Substitutions in a nanobody directed at a MerR-type helix-turn-helix protein

The target was a MerR-type helix-turn-helix protein from Lactobacillaceae, or possibly one domain of it: MMNLLYQPNVTGGQAKLDKNQLMRIGAFAKAANVTIRTVRYYLECGLLPPEKRNENNQRIFNDEDLHWITNLHYLREAGMSIVELQHYTTLVREGDSSLPQRIELMREQRKRVIASIADKQEQLKVIDHKLERYLAGDSAVM

The starting binder was a nanobody (VHH) of 114 residues: QVQLVESGGGLVQAEGSLRLSCLVSGDVPFHGLLGWYRQAPGKQREFVARIIGDDDIKYADSVRGRFTISKDNSKKTLYLQMGSLQPEDTAVYYCRLDFLDDYWGQGTQVTVSS

Predicted starting complex, target first:
Amino acid sequence: MMNLLYQPNVTGGQAKLDKNQLMRIGAFAKAANVTIRTVRYYLECGLLPPEKRNENNQRIFNDEDLHWITNLHYLREAGMSIVELQHYTTLVREGDSSLPQRIELMREQRKRVIASIADKQEQLKVIDHKLERYLAGDSAVM
Amino acid sequence: QVQLVESGGGLVQAEGSLRLSCLVSGDVPFHGLLGWYRQAPGKQREFVARIIGDDDIKYADSVRGRFTISKDNSKKTLYLQMGSLQPEDTAVYYCRLDFLDDYWGQGTQVTVSS
Repeated sequence: MMNLLYQPNVTGGQAKLDKNQLMRIGAFAKAANVTIRTVRYYLECGLLPPEKRNENNQRIFNDEDLHWITNLHYLREAGMSIVELQHYTTLVREGDSSLPQRIELMREQRKRVIASIADKQEQLKVIDHKLERYLAGDSAVM
Repeated sequence: QVQLVESGGGLVQAEGSLRLSCLVSGDVPFHGLLGWYRQAPGKQREFVARIIGDDDIKYADSVRGRFTISKDNSKKTLYLQMGSLQPEDTAVYYCRLDFLDDYWGQGTQVTVSS
């Protein structure tokens, strides 16, 4: 069908060839706002895209990897387990056919985050009350 | 909604200076790969400079020594100080933030007259 002339995905090819945009693990972790340990853990868990390495056998990362890890890490911080993230990454790799399942996963995560916000708001009320009492000079209150 | 808004472009004579600013607004972390690109008429968009964190900086060879990228985290603003400007620097300059997604500004025109 598309024999010799078509390259399925060339949009990032020329930008990716610009070595100024490639990152080693330290710069990548910094750009992603995570620790190097977290990057390595996600690699070990199979959560990041396929491995790329330079001529010195050092792992290198591009901007597509950056999008992937930052989105994944936000889902982790929102409460998704590693197993849930592994399932999610499998769904993403399936493309459009998995979109309904990914929507349902996000609806579940949204509910969990809303509940967590409500819990934090209640905790803040407790702190505000203590602060109000202390600022009024009540040093005996717990 | 994330928005990147460039300012500071304009017309300047050769050997002049300009400072571009890019304000990142919206409920988004000011993190990731922040940079400047430019596109001259009839040419492909090209890399100018980028910064990761506060201190991992790279420049295109054509601007090294003349341009300085910096940022102010508290203002969520990226800067490009352009010195010793030449007619070849004439282009639309674009701000980029690459973190959760790839965000671009609308661009600001820089025109350097001889």

Residues were numbered sequentially along each chain, without an antibody numbering scheme. All structures and binding effects were computational predictions, and nothing was measured experimentally.

The site comprised target residues from N20 to N33, partly helix and partly loop, and a helical surface from D63 to Y74. In the starting model, binder CDR3 covered the latter: R96 formed a salt bridge with target D63, D98 and D102 contacted H67, and F99 and L100 lay against T70 and Y74. In binder CDR2, I52 rested on target M23, K30 and A31, and D55 paired with K30. Binder framework residues Y37 and F47 met target Q21 and N20, respectively. Each mutant was built from, and compared with, the best design at that point, called the working design.

Mutant 1. L100V lowered predicted affinity sharply. Binder L100, in CDR3, had rested against target T70, N71 and Y74 and made a backbone hydrogen bond to N71. With valine, the complex could not be modelled reliably. The shorter side chain may have supplied too little nonpolar contact to hold the loop in this setting, but there were no new contacts to check that against. The starting sequence remained the working design.

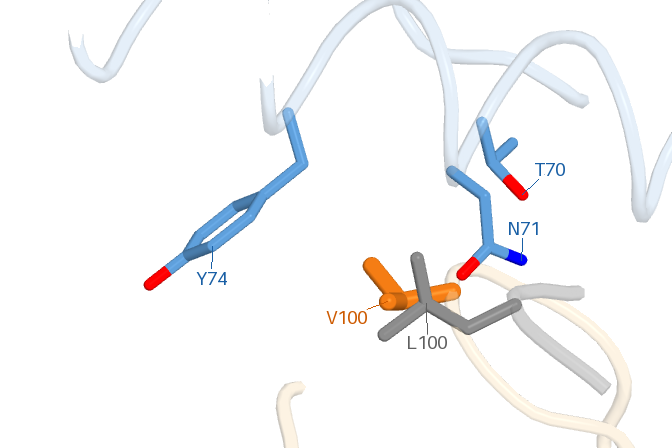
L100V near target T70, N71 and Y74, with the old side chain in gray, the new one in orange and target residues in blue. Only one of the repeated predictions is pictured each time, with dashes for its possible hydrogen bonds; a bond that most other predictions lack is treated as absent in the text.

Mutant 2. Computed against the working design, D98L was positive for binding. Binder D98, in CDR3, had contacted target L66 and hydrogen-bonded to H67, but its carboxylate sat close to that of target D63. Leucine gave up the hydrogen bond and fitted against D63, L66 and H67, while binder L100 gained a backbone hydrogen bond to H67. Removing the charge repulsion and placing a nonpolar group beside L66 probably outweighed the lost bond. D98L was carried forward.

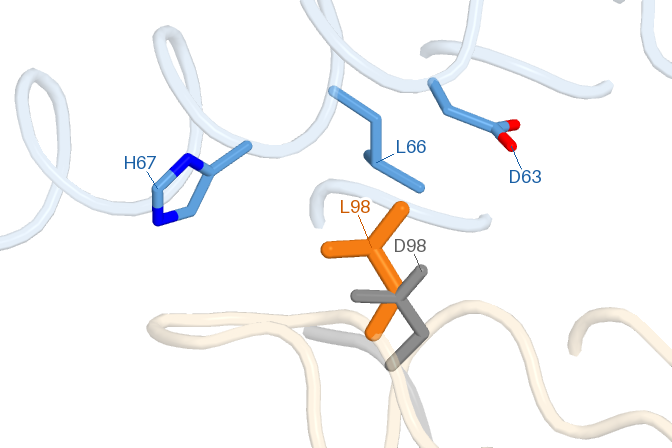
D98L beside target D63, L66 and H67.

Mutant 3. F99L+D102W, both in CDR3, was expected to weaken binding. The ring of binder F99 had spanned target A32, N33, T70 and Y74, whereas leucine kept only the backbone hydrogen bond to T70. Binder D102 had merely grazed target Y6, and tryptophan there reached D63, E64 and H67. The new contacts may have failed to make up for those of the phenylalanine, although the two effects were not separated. Neither substitution was kept.

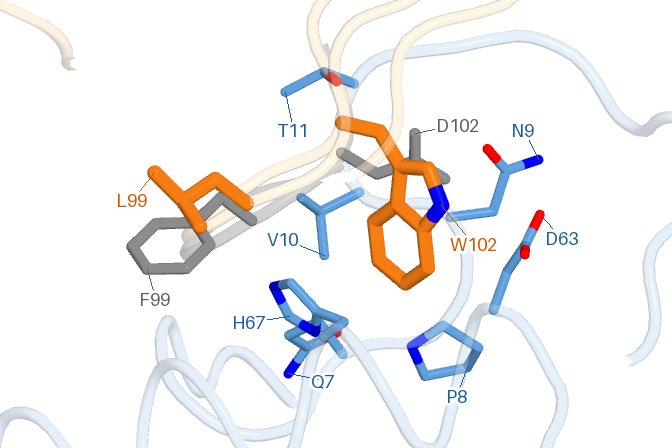
F99L+D102W with target Q7 to T11, D63 and H67.

Mutant 4. G53E+D56W, in CDR2, gave a binder predicted to be looser than the working design. Both positions had been marginal to the interface. Binder E53 now lay against target K30, and W56 against G26, A27 and K30. Binder R50 gained a hydrogen bond to the backbone of target L22, and I52 gained contact with A27, but the salt bridge from binder D55 to K30 was lost. Crowding around the lysine may have displaced an ion pair worth more than the added contacts. The pair was discarded.

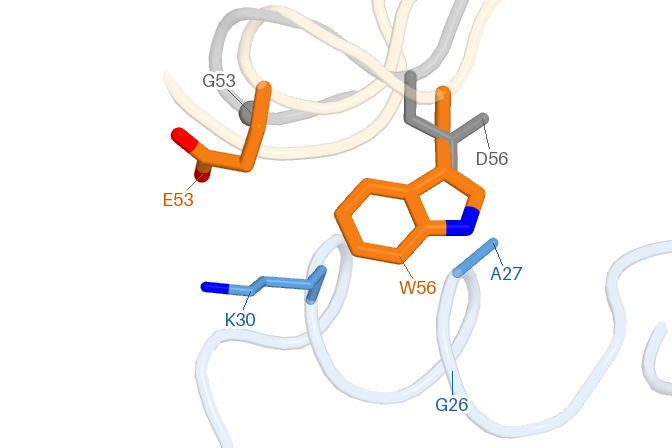
G53E+D56W beside target G26, A27 and K30.

Mutant 5. The modelled consequence of L33F+D102E was greatly weakened binding. Binder L33, in CDR1, had rested against target L66, while D102 had only brushed Y6. No dependable complex emerged for the mutant. A phenyl ring may have been too bulky for the space beside L66, but the glutamate could also have been responsible. The working design was unchanged.

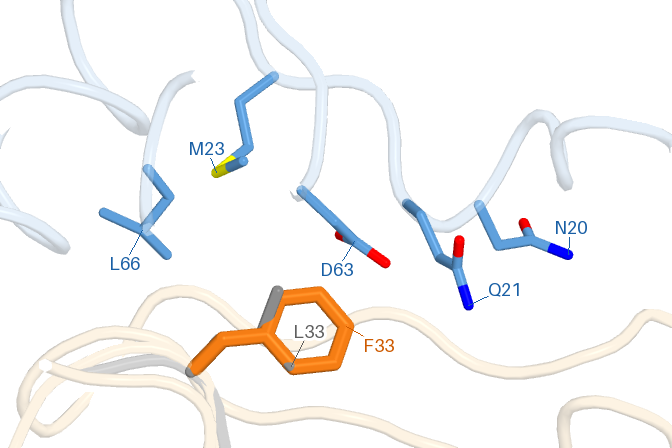
L33F among target N20, Q21, M23, D63 and L66.

Mutant 6. D101E+D102E cut predicted affinity severely. These CDR3 aspartates had made only glancing contact with target H67 and Y6, respectively, and the mutant could not be placed on the target with confidence. Each substitution kept the charge and added a methylene group. The sparse original contacts did not explain so large an effect, and both substitutions were dropped.

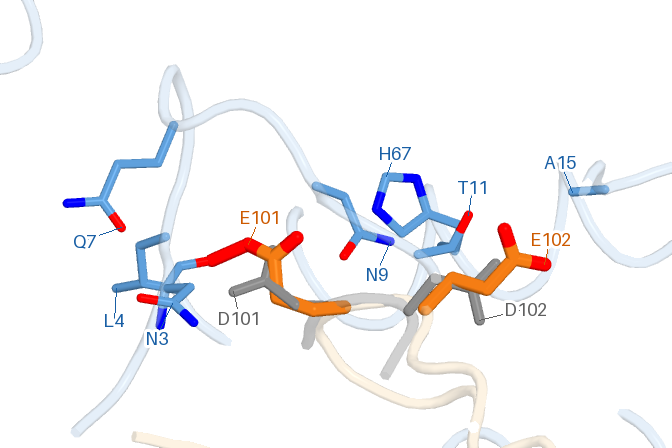
D101E+D102E with target N3, L4, Q7, N9, T11, A15 and H67.

Mutant 7. Relative to the working design, L98M+F99N was computed to be strongly negative for binding. Binder L98 had fitted against target D63, L66 and H67, and F99 against A32, N33, T70 and Y74. The mutant yielded no trustworthy binding geometry. Methionine is more flexible than leucine, and asparagine is small and polar, so together they plausibly eroded the nonpolar center of the CDR3 contact. Their separate shares were unknown, and neither was retained.

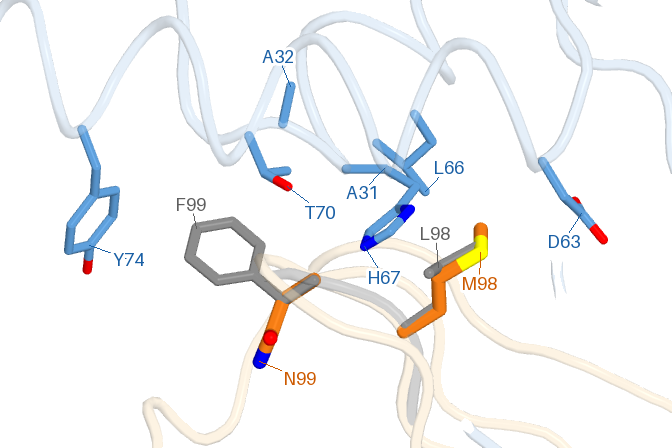
L98M+F99N laid onto the earlier design's pose, with target A31, A32, D63, L66, H67, T70 and Y74.

Mutant 8. L98I was expected to weaken binding. Isoleucine contacted the same target residues as leucine, D63, L66 and H67, so the identity of the partners did not account for the difference. Isoleucine branches closer to the backbone and may have fitted this surface less well, which suggested that shape mattered at binder position 98 as well as hydrophobicity. Leucine was retained.

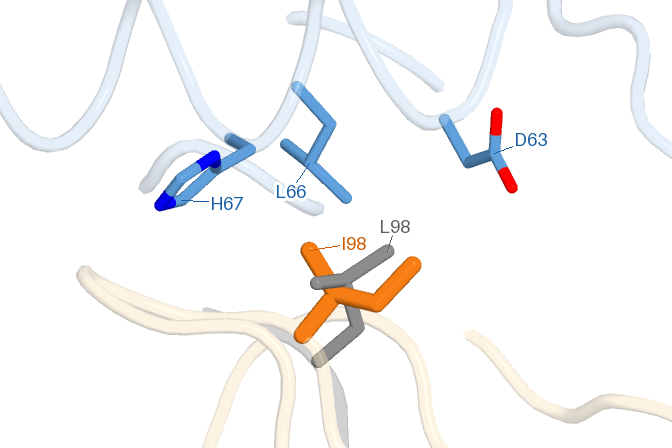
L98I against target D63, L66 and H67.

Mutant 9. D101E alone gave a binder predicted to be much looser than the working design. Binder D101 had scarcely contacted target H67, yet with glutamate no reliable complex was obtained. This substitution was therefore sufficient for a loss like that of mutant 6. The aspartate may have supported the conformation of CDR3, a role that contacts with the target would not reveal. D101 stayed in place.

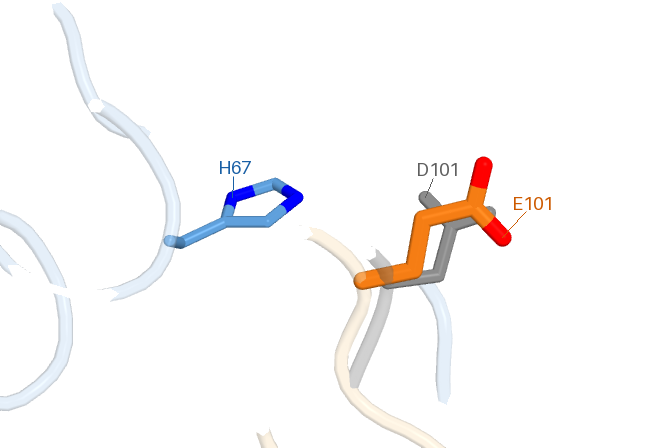
D101E laid onto the earlier design's pose, near target H67.

Mutant 10. The predicted consequence of Y59M was essentially preserved binding. Binder Y59, in CDR2, had been at the edge of the interface, just reaching target N20, and methionine made no persistent contact. The aromatic ring thus appeared to contribute little. With no clear gain, the substitution was not adopted.

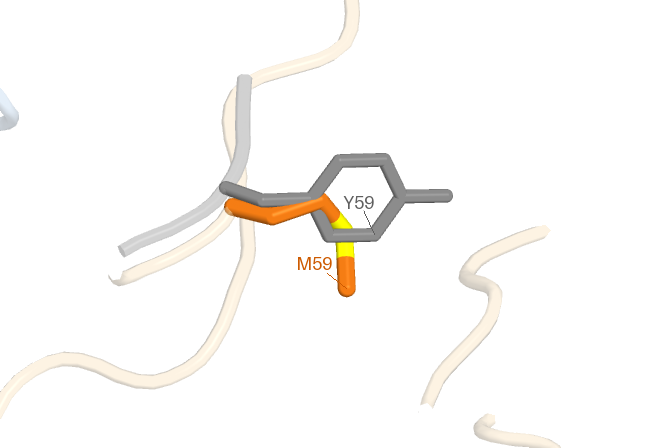
Y59M, with no target residue close enough to be drawn.

Mutant 11. D56I left predicted affinity about the same. Binder D56 had skimmed target A27 and K30. Isoleucine made fuller contact with both, and binder R50 again hydrogen-bonded to the backbone of target L22. Unlike mutant 4, this one did not lose the D55 salt bridge. Extra nonpolar contact at this edge of CDR2 seemed to be tolerated without adding much, and the working design was kept.

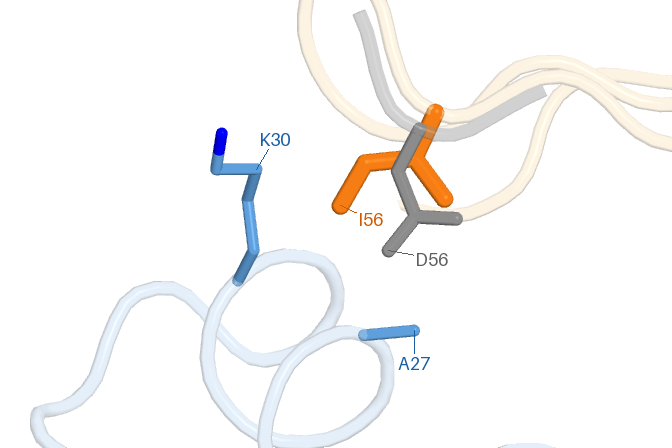
D56I beside target A27 and K30.

Mutant 12. L100V, now computed against a working design containing D98L, was positive for binding. Binder L100 had contacted target T70, N71 and Y74, with backbone hydrogen bonds to H67 and N71. Valine lay against only T70, but its backbone bonded to T70 as well as H67 and N71. Elsewhere, binder Q44 and F47 gained contact with target K16 and D18, respectively, and binder D61 hydrogen-bonded to N20, while F99 lost contact with Y74. The smaller residue may have let the backbone settle closer to the helix. Mutant 1 differed only at position 98, so the predicted benefit depended on D98L, perhaps because L98 secured the loop. L100V was carried forward.

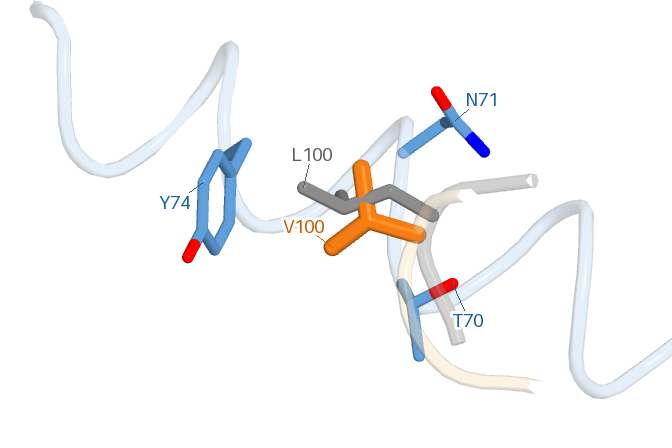
L100V next to target T70, N71 and Y74.

Mutant 13. D56P+K58L, in CDR2, was expected to weaken binding substantially. Proline lost the faint contact of binder D56 with target A27 and K30, while leucine rested on N20, which binder K58 had hardly reached. Hydrogen bonds to N20 from binder D61 and the Y59 backbone disappeared, as did the contact between binder F47 and target D18. Proline may have distorted the loop, or leucine may have disturbed the polar network around N20. Neither was kept.

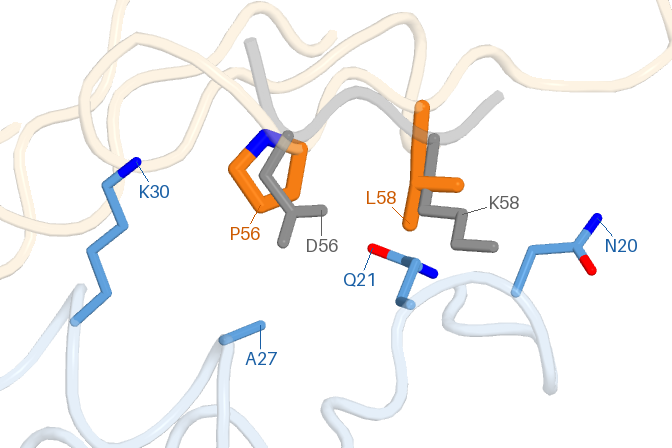
D56P+K58L with target N20, Q21, A27 and K30.

Mutant 14. Y59A+D102Y gave a binder predicted to be tighter than the working design. Binder Y59 had made a backbone hydrogen bond to target N20, and alanine had no lasting contact. At binder position 102, a hydrogen bond to target Y6 gave way to a tyrosine lying against H67. Binder F99 regained target Y74, while binder Y37 and R45 lost contact with A15, and R45 lost a backbone hydrogen bond to K16. An aromatic ring beside H67, with less negative charge near target D63 and E64, offered a plausible explanation, but neither substitution was tested alone. Both were carried forward.

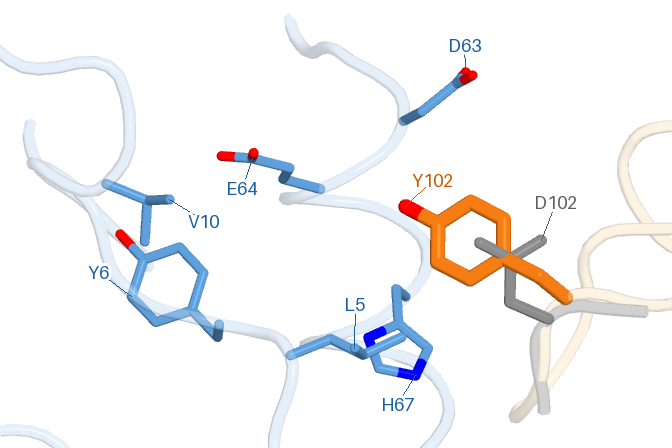
D102Y with target L5, Y6, V10, D63, E64 and H67.

Mutant 15. The modelled consequence of F99I was greatly weakened binding. Binder F99 had bridged target A32 and N33 on one side and T70 and Y74 on the other. With isoleucine, the binder had no well-defined placement. This single substitution suggested that a nonpolar side chain was not enough and that the reach of a flat ring was needed, consistent with mutants 3 and 7. F99 was retained.

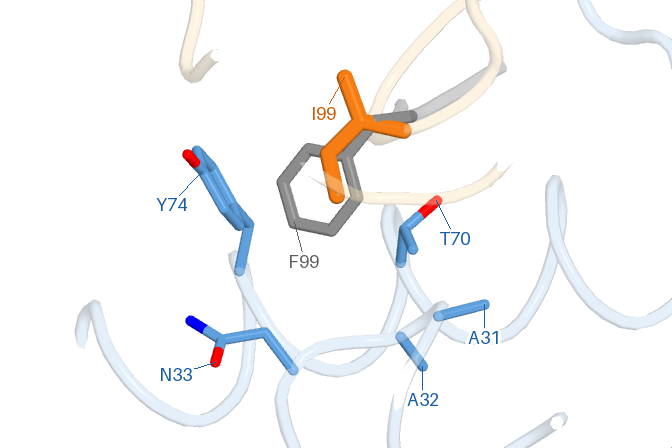
F99I laid onto the earlier design's pose, with target A31, A32, N33, T70 and Y74.

Mutant 16. D56E+L98I lowered predicted affinity sharply. Binder E56 made firmer contact with target A27 than aspartate had, while I98 kept D63 and L66 but lost H67. Binder I52 also left A27, and binder L33 gained target M23. A poorer fit at position 98 agreed with mutant 8, although the larger loss here could also have reflected D56E or the changed background. The pair was discarded.

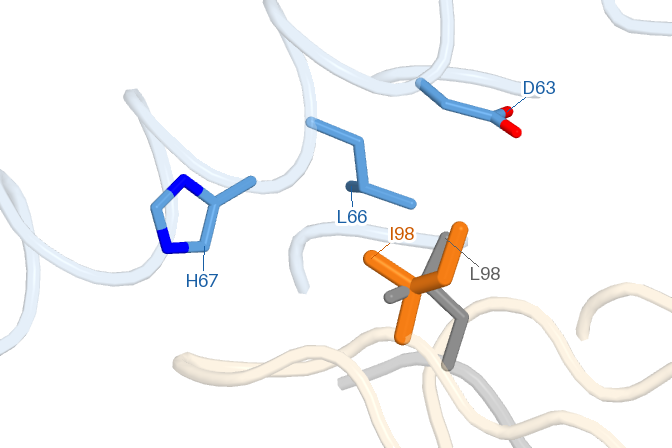
L98I beside target D63, L66 and H67.

Mutant 17. Computed against the working design, G32N+D101N was strongly negative for binding. Binder G32, in CDR1, and D101, in CDR3, had only lightly contacted target A31 and H67, respectively. The mutant gave no credible model of the complex. Adding a side chain at the glycine or neutralizing the aspartate could each have altered a loop, but the contacts did not identify a cause. Neither substitution was kept.

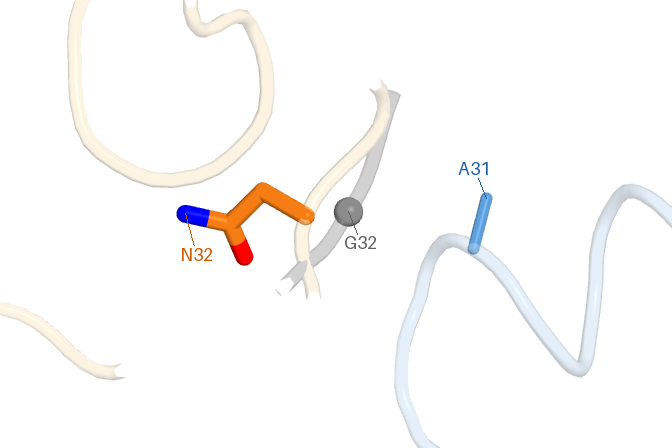
G32N laid onto the earlier design's pose, near target A31.

The best design overall was mutant 14, carrying Y59A+D98L+L100V+D102Y. It was predicted to bind far better than the starting nanobody, with moderate confidence in the modelled interface.

Its sequence was: QVQLVESGGGLVQAEGSLRLSCLVSGDVPFHGLLGWYRQAPGKQREFVARIIGDDDIKAADSVRGRFTISKDNSKKTLYLQMGSLQPEDTAVYYCRLLFVDYYWGQGTQVTVSS

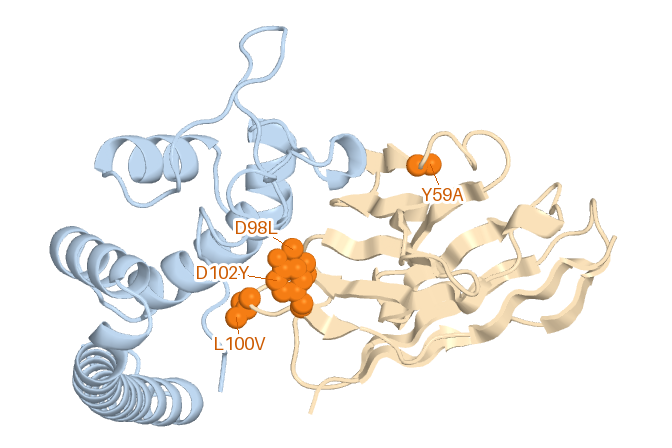
The whole final complex, with the target in pale blue, the binder in pale orange and side chains that differ from the start as orange spheres.

The predictions favored a binder whose CDR3 presented well-shaped nonpolar side chains to the target helix from D63 to Y74. Position 98 was best served by leucine against target D63, L66 and H67, and position 99 by phenylalanine reaching A32, N33, T70 and Y74. Once L98 was present, valine was preferred at position 100, where the backbone hydrogen-bonded to target H67, T70 and N71. Tyrosine at position 102 lay against H67, though its benefit was seen only together with Y59A.

Around this center, the final model held salt bridges from binder R96 to target D63 and from D55 to K30, and nonpolar contacts from L33 to L66 and from I52 to M23, A27, K30 and A31. Binder Y37 hydrogen-bonded to target Q21, F47 rested on N20, and H31 and K58 bonded to the backbone of K30 and L22, respectively. None of these binder residues was varied alone. Positions 56 and 59 tolerated isoleucine and methionine, respectively, without clear gain.

The predictions argued against aspartate or isoleucine at binder position 98, replacing the ring at 99, and lengthening D101, despite its slight contact with the target. Less directly, the paired substitutions argued against crowding the salt bridge to target K30 or disturbing the polar contacts around target N20.